# Designing an antibody Fv against an Lcl C-terminal domain

The antibody Fv studied here covers a face of a bacterial Lcl C-terminal domain-containing protein where strands display tryptophan, tyrosine and serine side chains, with charged residues around them.

Target sequence: MSQPKYIKIGADGAHLPDDATEWVAVHLPEHGLTFSATSVVDEDVPHADCEAACKALTLTGHSDWDLPTIDELQLLIDRSRYNPAIDTDFFRDIQSDWYWSKTPAAWSSSAAWLVGFYIGSVSYYRRHGGGFALAVRRSGQ

Starting design: VH: EVQLVESGGGLVQPGGSLRLSCAASGFTFSHAHMSWVRQAPGKGPEWVANIMFVDGFTHYVDSVKGRFTISRDNAKNSLYLQMNSLRAEDTAVYYCARSESPGFEFDYWGQGTLVTVSS VL: DIQMTQSPSSLSASVGDRVTVTCRASEFISKRVNWYQQKPGKAPKVLIYAASYLESGVPSRFSGSGSGTDFTLTISSLQPEDFATYYCQQNKLGIITFGQGTKLEIK

Folding the sequences together gives this model.
């Protein structure tokens, strides 16, 4: 029996049906990952501020949120869409812009990988550059 | 040291074609976002096209869409611009420019190659 | 496309002066602005990225500020080598536009 790609998660952590109109997070059952449904920062900010925002987040009754790795963040790219290149039935108020990962660039500690949800691009940027963030929890891991 | 050397410019009639090349050295070309930026005499720079190192995705300024094609050959450390259906307003110095970031701060530029489109 | 409008178009200044150049975007671009210096016969050179961060090897007399639509480049004490044309450049979503330039001339 195949699992759905995404499950809406309510504020109390409940799994919700696809037609739910109120949710705060999105669970990926195949990967054991739960993402915030929206950015944890209101504007594009440096990498360190995005890390701090994820660490300070309390959502779904949990406080173990983190900045995703680049491999985790790439799971959200939907290149069948653009502006933004993500499933907006599940991810709310997404900017068609750059979103930070926690994965450092192997050739420079001053840079980290990120995803651009305008067209689903993957790149890296110097950590002082601005970016948004989706937080992730690795439940049941 | 980082070097970018453009070639292939010249005089061409309207409607004609040119292919520009940029030879790169002194950095990991396959990890750089590359662009063509042009500058008409007495004017500011105008970005023309870019090609990203991840998946090779390309963007163009509207005025060249359908006429210009940016490409790269990572094995030869080379960037190209195929320019077709050239117009007088394409007259400019064409620079090859590097960015190692989606911020597109072009930290290295070549010397430029002049393209003149004139009858 | 996002338009970048610089002011002034040109200015004259003396060595030791404090100089400010402004750049306005036609829409919100957050801090996605770079600043360049261009001397005659040479390609542009990046000075500032992400509105306010100094590129490696650029003298500390250069600084940038701003967010949203209004940005400034400041030279705190003008040096002889600073006479050049200055450009702002936005890079929101990989769509890149430059301002028309500000020519800084020696008085």
């Amino acid at each position: 029996m195949s699992q759905p790609k995404y499950i809406k998660i309510g504020a109390d952590g409940a799994h919700l049906p696809d037609d739910a109109t109120e949710w705060v997070a999105v669970h990926l059952p195949e990967h054991g990952l739960t993402f915030s449904a929206t950015s944890v920062v209101d504007e594009d900010v440096p990498h360190a501020d995005c890390e701090a925002a994820c660490k300070a987040l309390t959502l779904t009754g949990h406080s173990d949120w983190d900045l995703p790795t680049i491999d985790e963040l790439q799971l959200l790219i939907d290149r069948s869409r653009y502006n933004p290149a993500i499933d907006t039935d599940f991810f709310r108020d997404i900017q068609s812009d750059w979103y930070w990962s926690k994965t450092p660039a192997a050739w420079s500690s001053s840079a980290a990988w990120l995803v651009g949800f305008y067209i689903g691009s993957v790149s890296y940027y110097r950590r002082h550059g601005g970016g948004f963030a989706l937080a992730v929890r690795r439940s049941g891991q | 040291e980082v070097q970018l050397v453009e070639s292939g410019g010249g005089l061409v009639q309207p409607g004609g074609s040119l292919r520009l090349s940029c030879a790169a050295s002194g950095f990991t070309f396959s990890h750089a976002h590359m662009s063509w930026v042009r500058q008409a005499p007495g004017k500011g720079p105008e970005w023309v096209a870019n090609i990203m190192f991840v998946d090779g995705f390309t963007h163009y300024v509207d005025s060249v869409k359908g006429r210009f094609t940016i490409s790269r050959d990572n094995a030869k450390n080379s960037l190209y611009l195929q320019m077709n259906s050239l117009r007088a307003e394409d007259t400019a110095v064409y620079y090859c420019a590097r960015s190692e970031s989606p911020g597109f701060e072009f930290d290295y530029w070549g010397q430029g190659t002049l393209v003149t489109v004139s009858s | 496309d996002i338009q970048m409008t610089q002011s002034p178009s040109s200015l004259s200044a003396s060595v030791g002066d404090r100089v400010t150049v402004t750049c306005r975007a036609s829409e919100f671009i957050s801090k996605r602005v770079n600043w360049y210096q261009q001397k005659p016969g040479k390609a542009p050179k990046v000075l500032i990225y992400a509105a306010s961060y100094l590129e490696s090897g650029v003298p500390s007399r250069f600084s940038g500020s701003g967010s949203g639509t209004d940005f400034t480049l400041t030279i705190s004490s003008l040096q002889p080598e600073d006479f050049a044309t200055y450009y702002c450049q936005q890079n929101k979503l990989g769509i890149i536009t430059f301002g028309q330039g500000t020519k800084l001339e020696i008085k």

All structures and outcomes are computed rather than measured, and each change in binding reflects how a structure prediction model rates that variant's interface. Each step mutates the incumbent, the best design so far. Binder residues are marked heavy or light, and all others belong to the target. Numbering is sequential along each chain and follows no antibody scheme.

## Step 1

What does heavy S101Q + light E55Q do to the starting design?

Prediction: The effect is about neutral. In CDR-H3, heavy S101 only grazes Y124 and Y125, whereas glutamine reaches R126, lying against it and hydrogen bonding to its backbone. In CDR-L2, light E55Q gives up a salt bridge to the same arginine. The gain and loss may cancel, and neither mutation is kept.

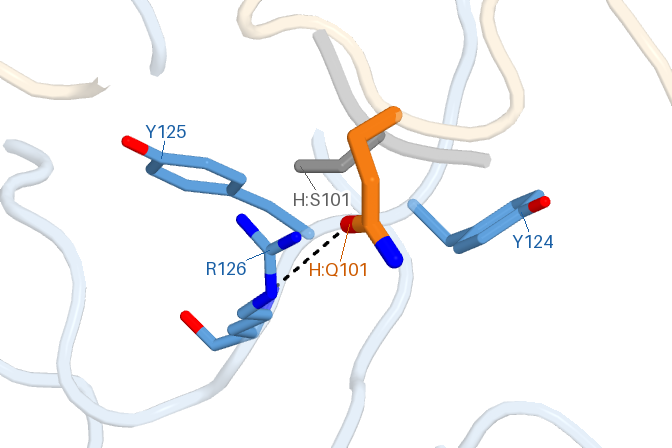
Heavy S101Q, with the old side chain in gray, the new one in orange, and target Y124, Y125 and R126 in blue. Each close-up shows one of several predicted models, with close polar atoms joined by dashes; the discussion ignores those that don't recur across predictions.

## Step 2

How does the design fare with light R32K + light A50K?

Prediction: It is a poorer predicted binder, so the incumbent stays. Light R32 in CDR-L1 forms salt bridges with D44 and D97, rests on W98 and hydrogen bonds to the G130 backbone. Light A50 in CDR-L2 brushes Y125, H128 and G129. The variant cannot be placed reliably, so its contacts are unknown. Lysine may fail to reproduce arginine's broad bonding network, or may crowd the space that alanine occupies.

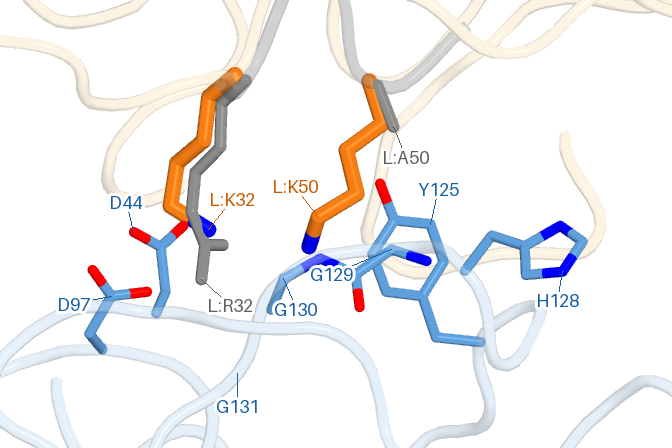
Light R32K + light A50K, laid onto the earlier design's pose near target D44, D97, Y125, H128 and G130.

## Step 3

What follows from light S30G + light L93W?

Prediction: Modelled binding is essentially unchanged. Glycine in CDR-L1 loses the serine's hydrogen bond to D44, although a backbone hydrogen bond appears between light K31 and D44. In CDR-L3, leucine lies against D97 and Y118, while tryptophan lies against W98 and Y118. These look like even exchanges, and the pair is dropped.

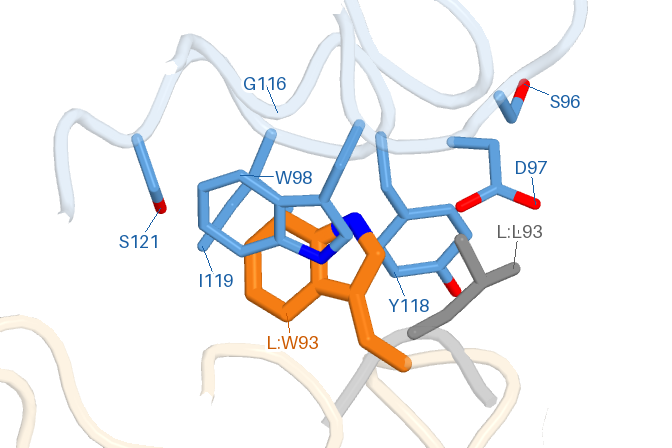
Light L93W beside target D97, W98, Y118 and I119.

## Step 4

What is the effect of heavy F53V + light Y53W?

Prediction: The variant is about level with the incumbent and is not adopted. Heavy F53 in CDR-H2 touches W113 and Y124, and the smaller valine retains only Y124. Light position 53, in CDR-L2, meets H128 with either ring. The heavy-chain phenylalanine seems dispensable, though the tryptophan could mask a cost.

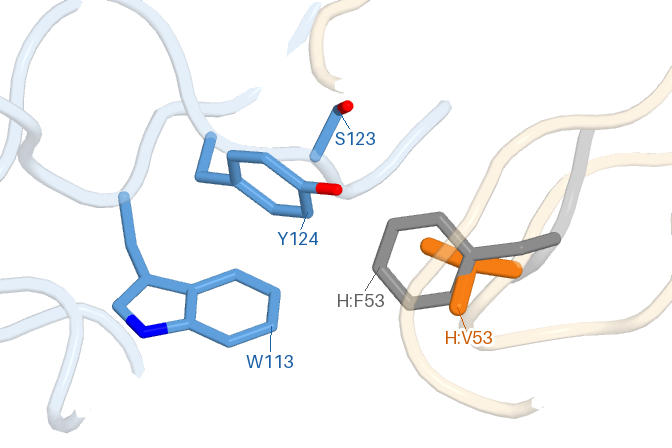
Heavy F53V near target W113, S123 and Y124.

## Step 5

How does heavy V54W compare with the incumbent?

Prediction: There is no clear difference. The CDR-H2 valine touches V122, and tryptophan extends to W113 and the helical residue Q74 as well. Heavy H33 also settles against S123. Covering more surface is apparently not enough here, and the starting design remains the incumbent.

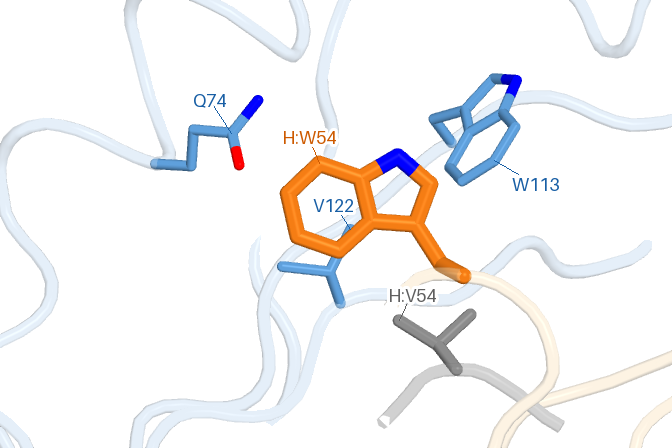
Heavy V54W with target Q74, W113 and V122.

## Step 6

What happens with heavy H33D?

Prediction: The predicted effect is positive. Both histidine and aspartate at this CDR-H1 position hydrogen bond to S123, on a target strand. A compact, charged carboxylate may be the better acceptor for the serine hydroxyl. It may also leave room for heavy M52, which now contacts S121. Heavy H33D is carried forward.

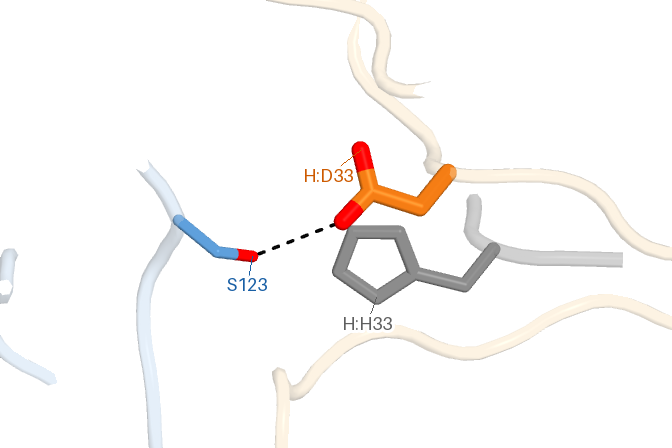
Heavy H33D next to target S123.

## Step 7

Where does light R32H + light I95V leave the design?

Prediction: The pair makes a poorer predicted binder and is discarded. Histidine hydrogen bonds to D97, but arginine's salt bridges to D44 and D97 disappear, along with its bond to the G130 backbone. Light position 95, in CDR-L3, touches Y118 before and after. The likelier cause is therefore the short, mostly neutral histidine facing acidic loops, although the mutations are not tested separately.

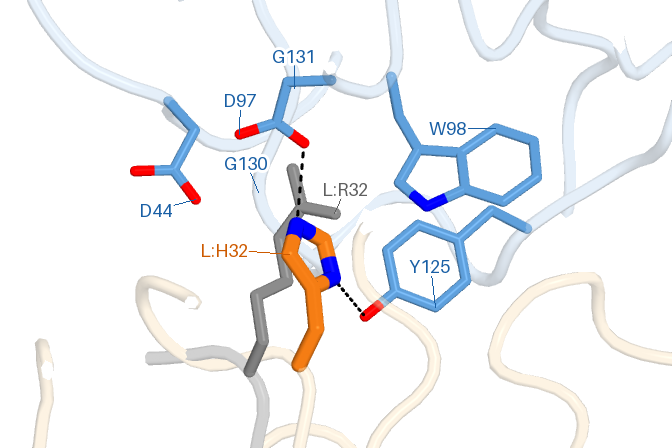
Light R32H among target D44, D97, W98 and G130.

## Step 8

What does heavy E100Q do to this incumbent?

Prediction: Expected binding stays about the same. The CDR-H3 glutamate rests on Y124 and shares a backbone hydrogen bond with it. Glutamine also touches and hydrogen bonds to Y124, while heavy H31 picks up a backbone hydrogen bond to that residue. The charge seems to matter little in this setting, and the mutation is not kept.

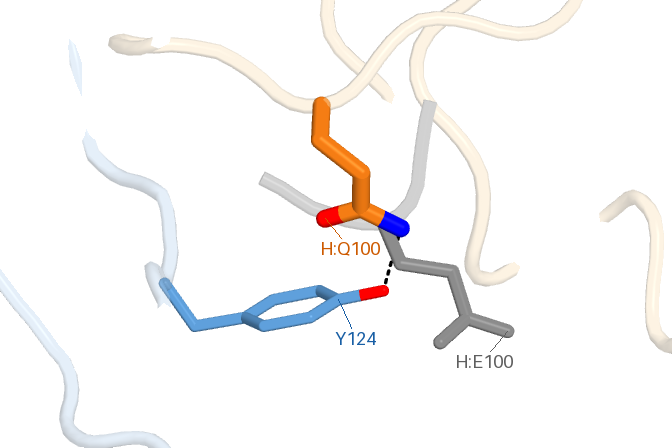
Heavy E100Q beside target Y124.

## Step 9

How does the design respond to heavy M52Y + heavy V54Y?

Prediction: It becomes a better predicted binder, and both CDR-H2 mutations are kept. Where methionine touches S121, heavy Y52 spreads over W98, S121 and S123. Heavy Y54 retains the valine's current contacts with W113 and V122, and also lies against Q74 and hydrogen bonds to it. Heavy F57 gains contact with S121.

Flat rings plausibly suit the low surface formed by the strand serines, and a hydroxyl suits the glutamine amide. Since tryptophan at heavy 54 is neutral in step 5, bulk there is unlikely to be the whole explanation. The gain belongs to the pair.

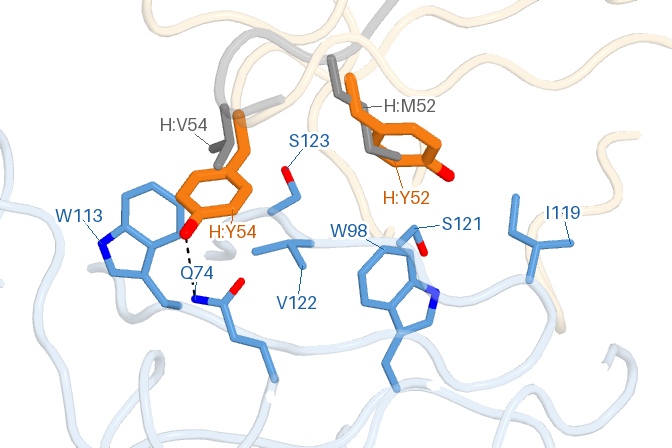
Heavy M52Y + heavy V54Y with target Q74, W98, W113, S121, V122 and S123.

## Step 10

With those tyrosines in place, what does heavy E100Q do?

Prediction: This time the predicted effect is positive, and the mutation joins the incumbent. Its own contacts do not explain why: glutamate now only skims Y124 and Y125, and glutamine skims Y125. Elsewhere, heavy F57 gains contact with G120 and heavy E105 with Y125 and R126, while light R32 loses its bond to G130. The interface may settle differently without the charge. The contrast with step 8 shows that a mutation's predicted effect can depend on its background.

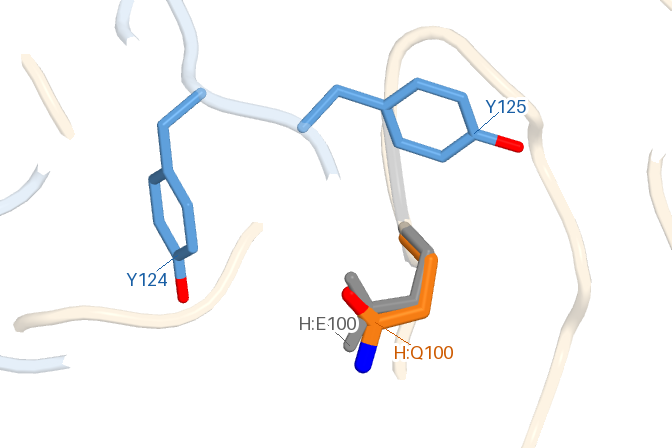
Heavy E100Q near target Y124 and Y125.

## Step 11

What comes of heavy Y54F + heavy S101E?

Prediction: The result is a poorer predicted binder, and the incumbent stands. Phenylalanine still touches Q74, W113 and V122 but lacks the hydroxyl that bonds to Q74. Glutamate presses on W98 and S123, where serine makes little contact with the target. Light R32 regains W98 and G130, but heavy F57 leaves G120, heavy H59 leaves Y118, and heavy E105 loses a hydrogen bond to Y125. The missing hydroxyl, a partly buried charge or both could be responsible.

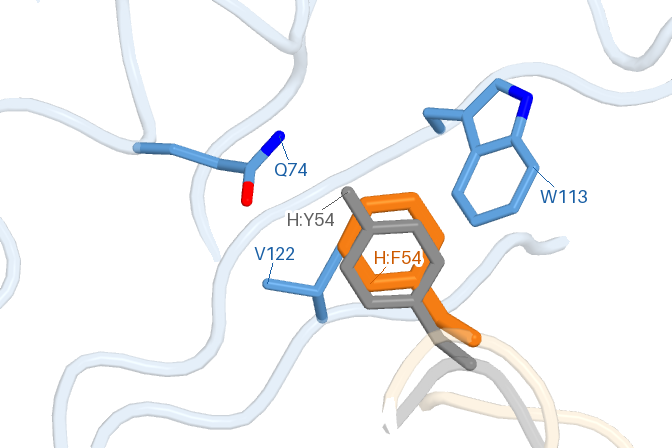
Heavy Y54F with target Q74, W113 and V122.

## Step 12

How does heavy Y52N fare?

Prediction: The predicted effect is strongly negative, so tyrosine stays. Asparagine hydrogen bonds to the V122 backbone but gives up the ring's coverage of W98, S121 and S123. Although light R32 recovers its bond to G130, heavy D33 loses its bond to S123, and heavy F57 and heavy H59 lose G120 and Y118 respectively. This single mutation suggests that the ring both fills the interface and helps seat its neighbours.

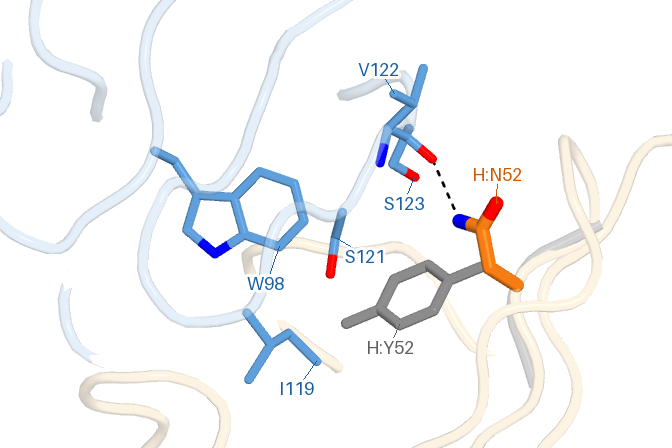
Heavy Y52N facing target W98, S121, V122 and S123.

## Step 13

What is the outcome of heavy H31R + light I95P?

Prediction: Together they give a better predicted binder, which becomes the incumbent. In CDR-H1, arginine preserves histidine's contact with W107 and its backbone hydrogen bond to Y124. Proline in CDR-L3 retains only a trace of isoleucine's contact with Y118. Framework residue light Y49 now touches and hydrogen bonds to H128, while heavy E105 no longer lies closely against R126. Proline might stiffen its loop, but the contacts offer no clear explanation.

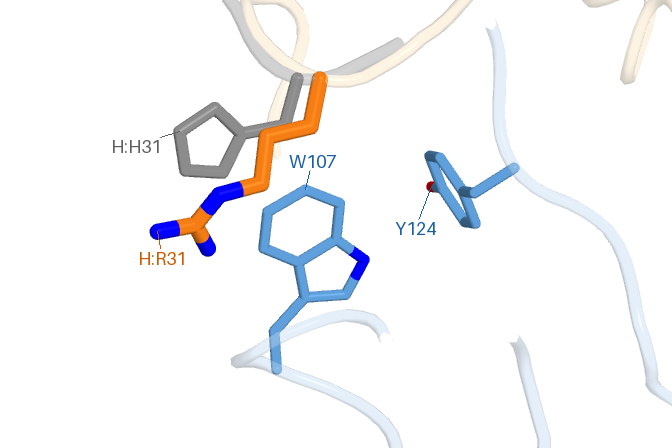
Heavy H31R beside target W107 and Y124.

## Step 14

What does heavy F53S + light E55A change?

Prediction: The pair has a positive predicted effect and is kept. Heavy F53 rests on W107, W113 and Y124, and light E55 forms a salt bridge with R126, yet neither replacement holds a lasting contact. Heavy E105 also stops resting on Y125, and light Y49 leaves H128. These losses do not explain the gain. Smaller side chains may ease the overall fit, and steps 1 and 4 likewise suggest that neither original residue is essential.

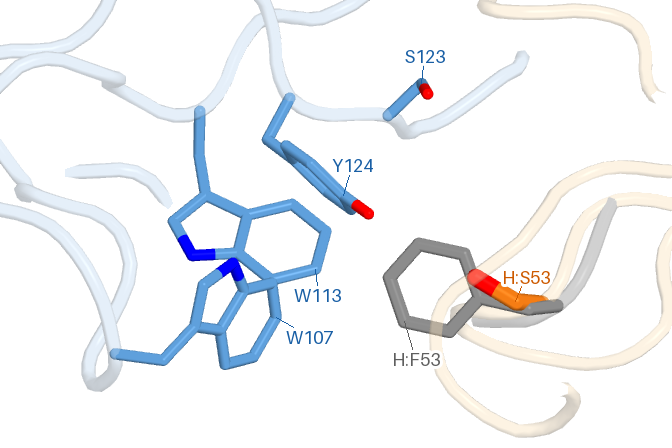
Heavy F53S near target W107, W113, S123 and Y124.

## What this target wants from a binder

The best design is the incumbent after step 14, a far better predicted binder than the start, with a confidently modelled interface. It carries heavy H31R + H33D + M52Y + F53S + V54Y + E100Q and light E55A + I95P.

Final design: VH: EVQLVESGGGLVQPGGSLRLSCAASGFTFSRADMSWVRQAPGKGPEWVANIYSYDGFTHYVDSVKGRFTISRDNAKNSLYLQMNSLRAEDTAVYYCARSQSPGFEFDYWGQGTLVTVSS VL: DIQMTQSPSSLSASVGDRVTVTCRASEFISKRVNWYQQKPGKAPKVLIYAASYLASGVPSRFSGSGSGTDFTLTISSLQPEDFATYYCQQNKLGPITFGQGTKLEIK

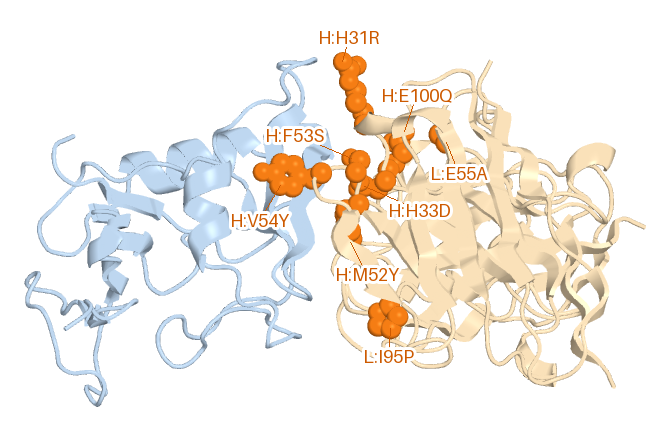
The whole final complex, with the target in pale blue, the binder in pale orange and side chains that differ from the start as orange spheres.

The predictions favor an aromatic CDR-H2 across the target's strands: heavy Y52 over W98, S121 and S123, heavy Y54 on W113 and V122 with a hydrogen bond to Q74, and heavy F57 along I119 to S121. Nearby, they favor a small acceptor, heavy D33, for S123 and, once the tyrosines are present, a neutral glutamine at heavy 100. Heavy R31 meets W107 and Y124, heavy H59 covers Y118 and I119, and heavy P102 sits against W98, L114 and Y125.

Complementary charges surround this core. Light R32 pairs with D44 and D97, light K92 with D97, heavy D55 with R79, and heavy E105 with R126. Of these, only light R32 is tested by mutation.

Above all, the predictions argue against trading the ring at heavy 52 for a small polar residue such as asparagine. With less certainty, because the mutations come in pairs, they disfavor replacing light R32, or removing the hydroxyl at heavy 54 while adding an acid at heavy 101. Extra contact alone is an unreliable guide, since the best predicted binder has small residues at heavy 53 and light 55 that make no stable contact with the target.